User: Which surface of salivary cystatin-L, from the tick Ixodes scapularis, does this 85-residue minibinder cover?

Target: TGVFGGYSERANHQANPEFLNLAHYATSTWSAQQPGKTHFDTVAEVVKVETQVVAGTNYRLTLKVAESTCELTSTYNKDTCLPKADAAHRTCTTVVFENLQGDKSVSPFECEAA

Starting binder: VNKKDYELLERLVFEVGELRIENNIYENEKGELVLEILLSSVEEPGKIVNSSDIPAKSMAEVYRMIDKLHRLATEQYEAQVANAQ

Predicted complex (target, then binder):
């Protein structure tokens, strides 16, 4: 089941800071591309990380996201682009593919209905 | 990548758990390198479920990619074992 057709959950994903970095990369990058957005979205929580080996790795991320204080005209920074105080948090899933050369691509976020 | 103008330099097979990874290194007459990665199950090695061709600038880069892939596969297997218990 977990050889190459399925995802495997990383049970202690909080122990690896690179998963948080990846979540912020995916969230800031995807939100910046969405029509009508004026601010980056940010990561409030990494709920789950799942991995699948291909020629590289697919990372399936389950995230709580919120609109951040950072306008798209600025540079995203995970340590300063905090959730707006009254921003709704929503749970989203995305897949980030990282190839063996380190290039990443972010799939469309699929989020719970508002 | 069309491999008709390429020569196979080396084939490396790595297996961990039920995953089989075949790494085929090709070079053309210009010295351009391509790493072909084929994924299958150990039980059905001829049934390729994932295939990728990756151009490389040197043999050192080829081996770095192979090594990285094998480490990722080992980590995936270790996660699967941990989750099953």

Reply: It covers three target segments: the N-terminal stretch around Phe4, the strand and loop from Gln52 to Gly56, and the loop carrying Leu100 and Gln101. The binder's strands meet Phe4, Val54 and Ala55, while its helix runs from the Leu100 loop across to target Ser8 and Glu9. All structures and changes in binding described here are computed, not measured.

User: Would the M65L/L69Q mutant bind better or worse than the starting design?

Reply: Neither; it is predicted to bind about the same. Binder Gln69 keeps leucine's contact with target Leu100 and adds hydrogen bonds to the backbone of Val54 and Gly56. Binder Leu65 also touches Leu100, but lacks methionine's contact with target Gln101, and the binder's Glu61 and Gln80 lose hydrogen bonds. Gains and losses may cancel. The starting design remains the current lead.

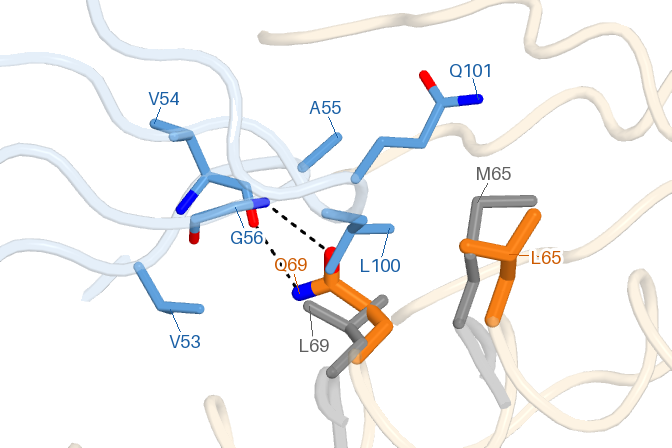
M65L/L69Q beside target Val53 to Gly56, Leu100 and Gln101, with old side chains gray, new ones orange and target residues blue. Here and below, any dashes link polar atoms that lie close in one sampled model; the text goes by what most predictions agree on, which may be fewer bonds.

User: What happens to binding in the S41L mutant?

Reply: It likely stays put, by the prediction. Binder Ser41, on a strand, rests against target Phe4, whereas the larger leucine only grazes the ring. Binder Leu39 picks up contact with Phe4, perhaps compensating. The mutation is not kept.

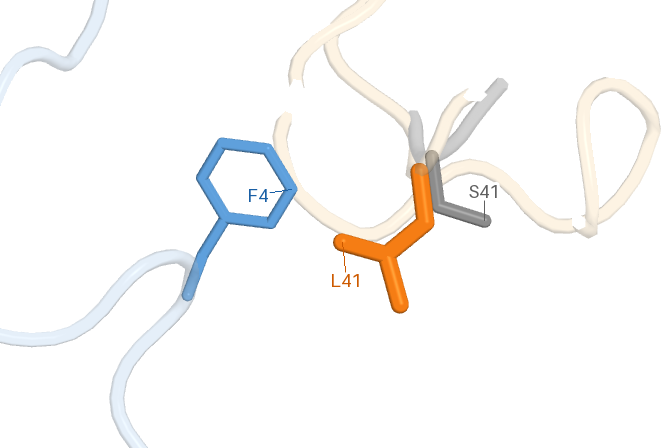
S41L beside target Phe4.

User: Can you tell me whether L39M/M65L improves or worsens binding?

Reply: Neither; it looks neutral in the model. Binder Leu39 touches target Val54, and the longer, flexible methionine spreads over Val53 and Ala55 too. With Leu65, however, binder positions 61 and 65 again let go of target Gln101, which may offset that gain. The current lead is unchanged.

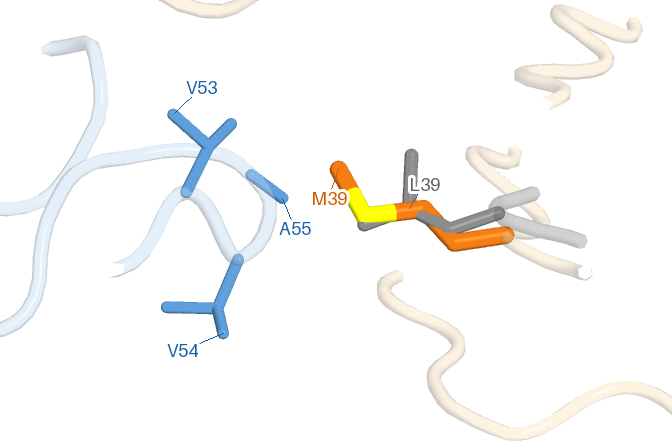
L39M beside target Val53, Val54 and Ala55.

User: Tighter or looser binding after L39M/L69Q?

Reply: Slightly tighter, as predicted. Binder Met39 lies against target Val54, much as leucine does. The amide of binder Gln69 hydrogen-bonds to the backbone of target Val54 and Gly56, which a leucine side chain cannot do, and still touches Leu100. Each mutation is neutral when paired with M65L, so the benefit could come from combining them or from retaining Met65. This mutant becomes the current lead.

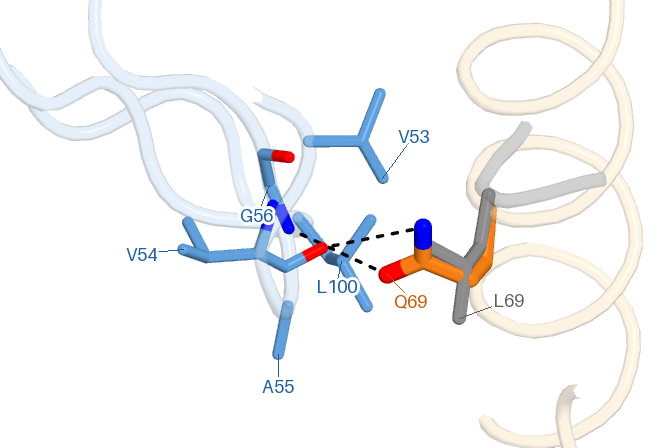
L69Q beside target Val53 to Gly56 and Leu100.

User: Say we engineer Q80L into the current lead. Gain, loss, or no real change?

Reply: No real change is expected. On the binder's helix, Gln80 hydrogen-bonds to target Ser8, while leucine leans on Thr1 and Gly2 at the target's N-terminus. Trading a polar contact for packing appears to come out even, and Gln80 stays.

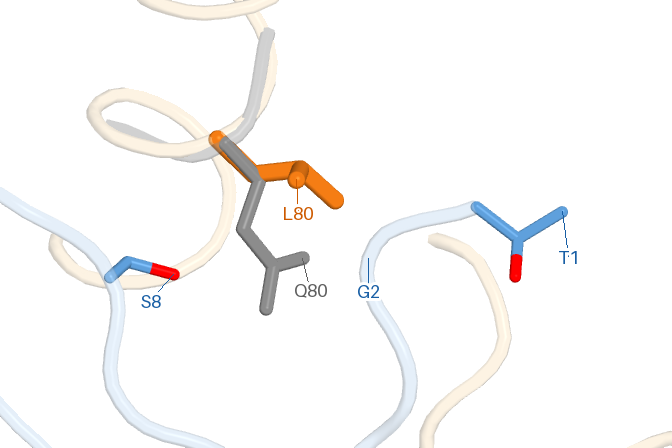
Q80L with target Thr1, Gly2 and Ser8.

User: Does Y26M/S52A improve binding?

Reply: No, it is predicted to be roughly neutral. Both positions sit on binder strands. Neither tyrosine nor methionine at 26 has a lasting contact with the target, and both serine and alanine at 52 only brush target Ala55. Some packing appears elsewhere without a clear benefit, so neither mutation is carried forward.

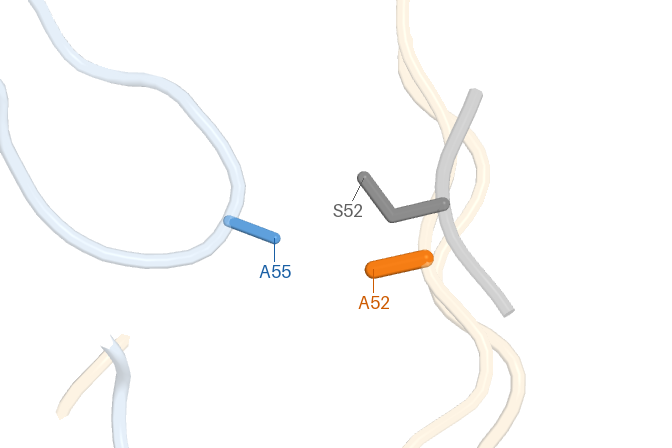
S52A beside target Ala55.

User: Would S52G/K68S bind better or worse than the current lead?

Reply: Worse, according to the prediction. Binder Lys68 lies against target Leu100, plausibly using the hydrocarbon part of its long side chain, and the short serine hardly reaches it. Binder position 52 still just skims target Ala55, though glycine's flexibility could weaken the strand. Either mutation could be responsible, and both are dropped.

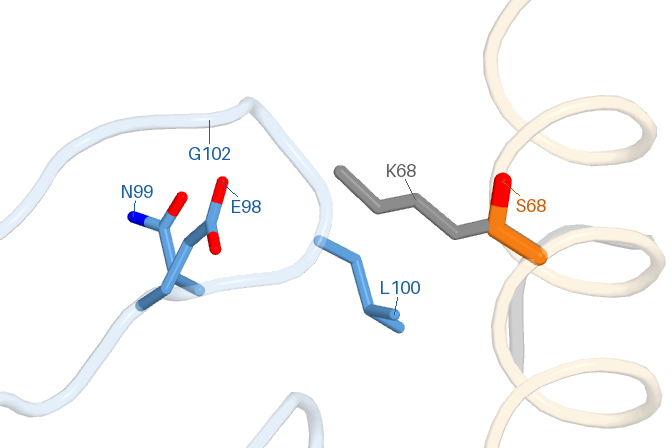
K68S with target Glu98, Asn99, Leu100 and Gly102.

User: What happens to binding with N23S/P55K?

Reply: It is predicted to go up. Binder position 23 makes no persistent target contact before or after. Binder Pro55 has a backbone hydrogen bond to target Gln101 in the starting design, but scarcely touches it once L39M/L69Q is in place. With Lys55 that bond returns. Removing proline's rigid ring may let the strand settle better, although the two mutations are not tested separately. Both enter the current lead.

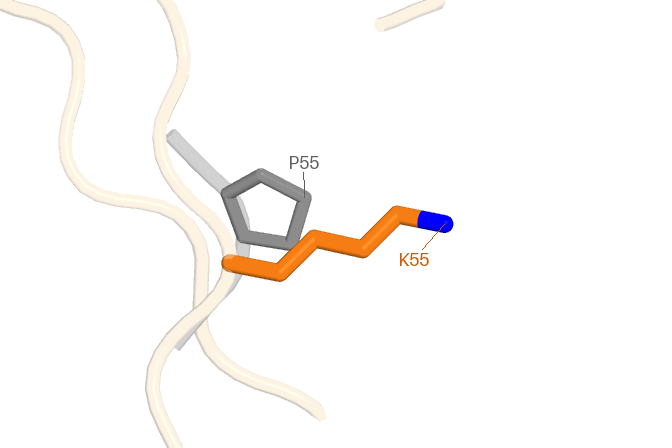
P55K on the binder, with no target residue near enough to be drawn.

User: Does E43Q/Q69M improve or worsen binding?

Reply: Neither; the computed effect looks neutral. Binder position 43, in a loop, has no stable target contact either way. Binder Met69 gives up glutamine's hydrogen bonds to the target backbone, but fits against Val54 and Ala55 as well as Leu100. This suggests that packing can stand in for those bonds. The current lead keeps Glu43 and Gln69.

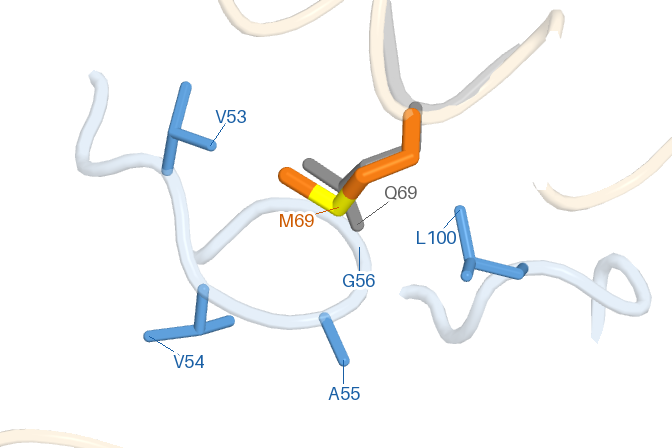
Q69M beside target Val53 to Gly56 and Leu100.

User: Tighter or looser after M39N?

Reply: Slightly tighter in the model. Binder Met39 presses against target Val53 and Val54, whereas asparagine hydrogen-bonds to the Val54 backbone. Binder Asn50 also gains contact with that valine. Even a hydrophobic stretch has polar backbone groups, and a short amide seems well placed to meet one here. Asn39 joins the current lead.

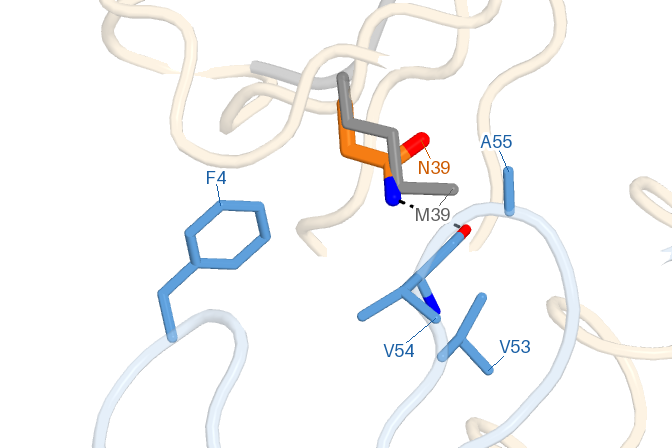
M39N with target Phe4, Val53, Val54 and Ala55.

User: Say we introduce A79Q. Gain, loss, or no real change?

Reply: No real change is predicted. Ala79, toward the end of the binder's helix, hardly reaches target Glu9 and Arg10. Glutamine lies against Arg10 and hydrogen-bonds to it, but a salt bridge between binder Lys68 and target Glu98 disappears, possibly cancelling the benefit. The mutation is left out.

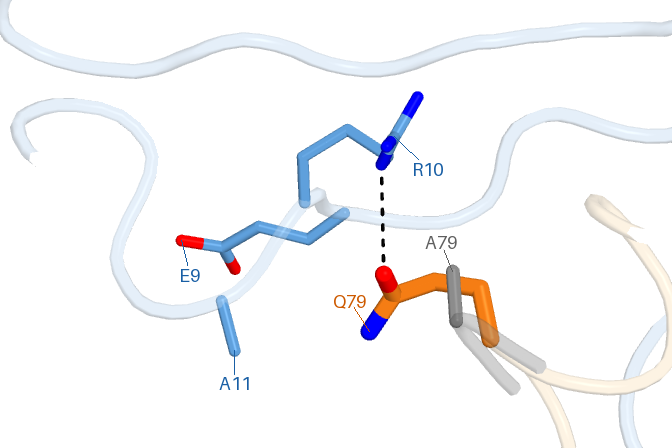
A79Q beside target Glu9, Arg10 and Ala11.

User: Does S41I improve binding?

Reply: No, the estimate is roughly neutral. Binder position 41 switches its contact from target Phe4 to Val3. Phe4 gains binder Ile21 as a partner but loses binder Val49. As with leucine, extra bulk here seems mainly to rearrange contacts, so Ser41 stays.

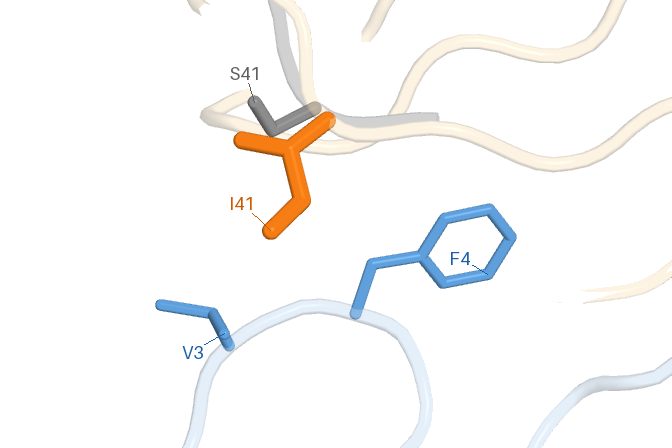
S41I beside target Val3 and Phe4.

User: Would A79V bind better or worse than the current lead?

Reply: Better, by the prediction. Binder Val79 rests against target Arg10, which alanine only skims. Nearby, binder Glu75 forms a salt bridge with Arg10, and binder Gln76 gains contact with target Thr51. The compact, nonpolar valine may hold the arginine where it can pair with the glutamate. Glutamine also reaches Arg10 without a net gain, so contact alone seems insufficient. This mutant becomes the current lead.

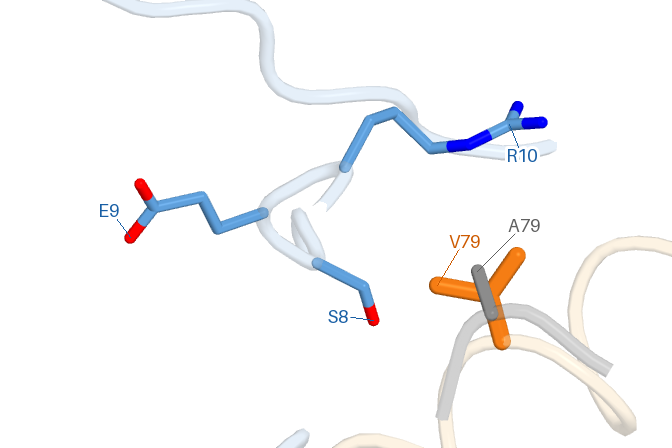
A79V beside target Ser8, Glu9 and Arg10.

User: What happens to binding in the Q69L/L72H mutant?

Reply: It is expected to go down. Binder Leu69 still touches target Leu100 but loses the backbone hydrogen bonds to Val54 and Gly56, and binder Asn39 loses its bond to Val54 too. Binder His72 trades leucine's packing against target Gly56 for a hydrogen bond to Thr57. Unlike methionine, leucine at 69 adds no packing on this loop, which may explain the decline, but His72 could also contribute. Neither is kept.

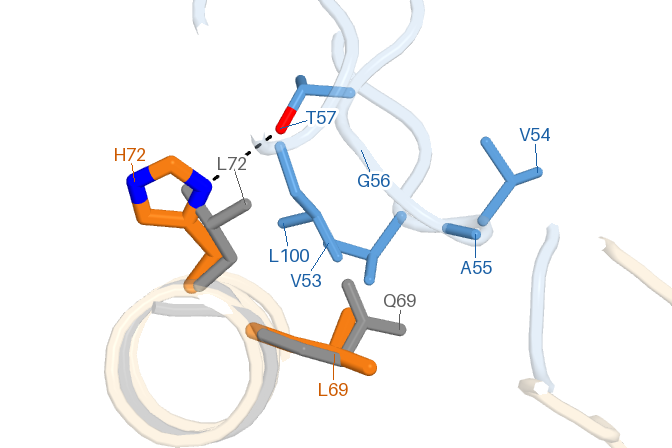
Q69L/L72H beside target Val53 to Thr57 and Leu100.

User: Can you tell me whether K55A improves or worsens binding?

Reply: Neither; it is modelled as neutral. Binder Ala55 keeps the backbone hydrogen bond to target Gln101, while contacts elsewhere come and go. Lysine's charge and length therefore seem dispensable, consistent with the backbone being what matters here. The current lead retains Lys55.

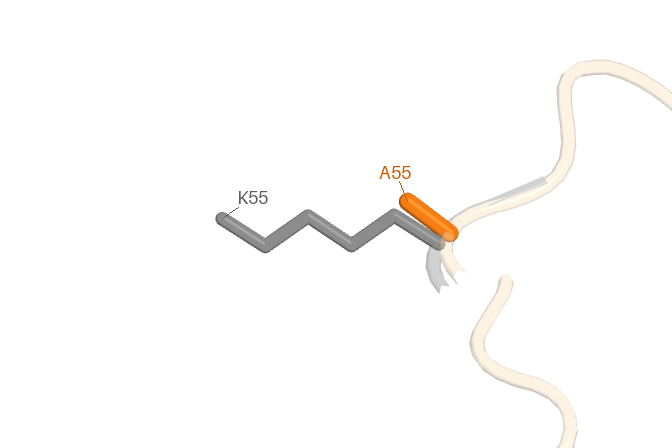
K55A on the binder, with no target residue near enough to be drawn.

User: Which design comes out best overall?

Reply: The current lead, carrying N23S/L39N/P55K/L69Q/A79V relative to the start. It is predicted to bind far better than the starting design, and its interface is modelled with confidence.

Final binder: VNKKDYELLERLVFEVGELRIESNIYENEKGELVLEILNSSVEEPGKIVNSSDIKAKSMAEVYRMIDKQHRLATEQYEVQVANAQ

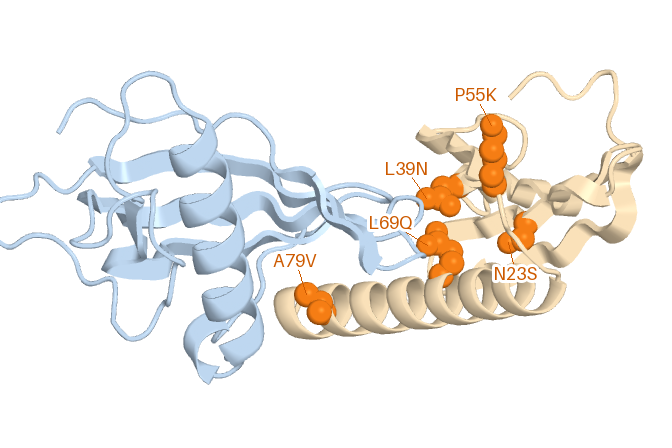
The whole final complex, with the target pale blue, the binder pale orange and side chains that differ from the start as orange spheres.

User: What does this target want from a binder?

Reply: The predictions favor amides at binder positions 39 and 69 that hydrogen-bond to the target backbone around Val54 and Gly56, although methionine is tolerated at 69. Nonpolar packing surrounds them, with binder Ile37 on target Ala55, binder Leu72 on Gly56, and the long binder side chains Met65 and Lys68 on Leu100. Target Phe4 is covered by binder Leu19, Ser41 and Val49, and enlarging position 41 brings no predicted gain.

At the edges, the predictions favor a backbone hydrogen bond from binder position 55 to target Gln101, which lysine and alanine both support. They also favor a compact hydrophobic residue at binder position 79 against target Arg10, with binder Glu75 supplying the opposite charge.

They disfavor shortening binder Lys68 while placing glycine at 52, and swapping binder Gln69 for leucine while placing histidine at 72. Both warnings apply to the pairs, since the individual effects are not isolated.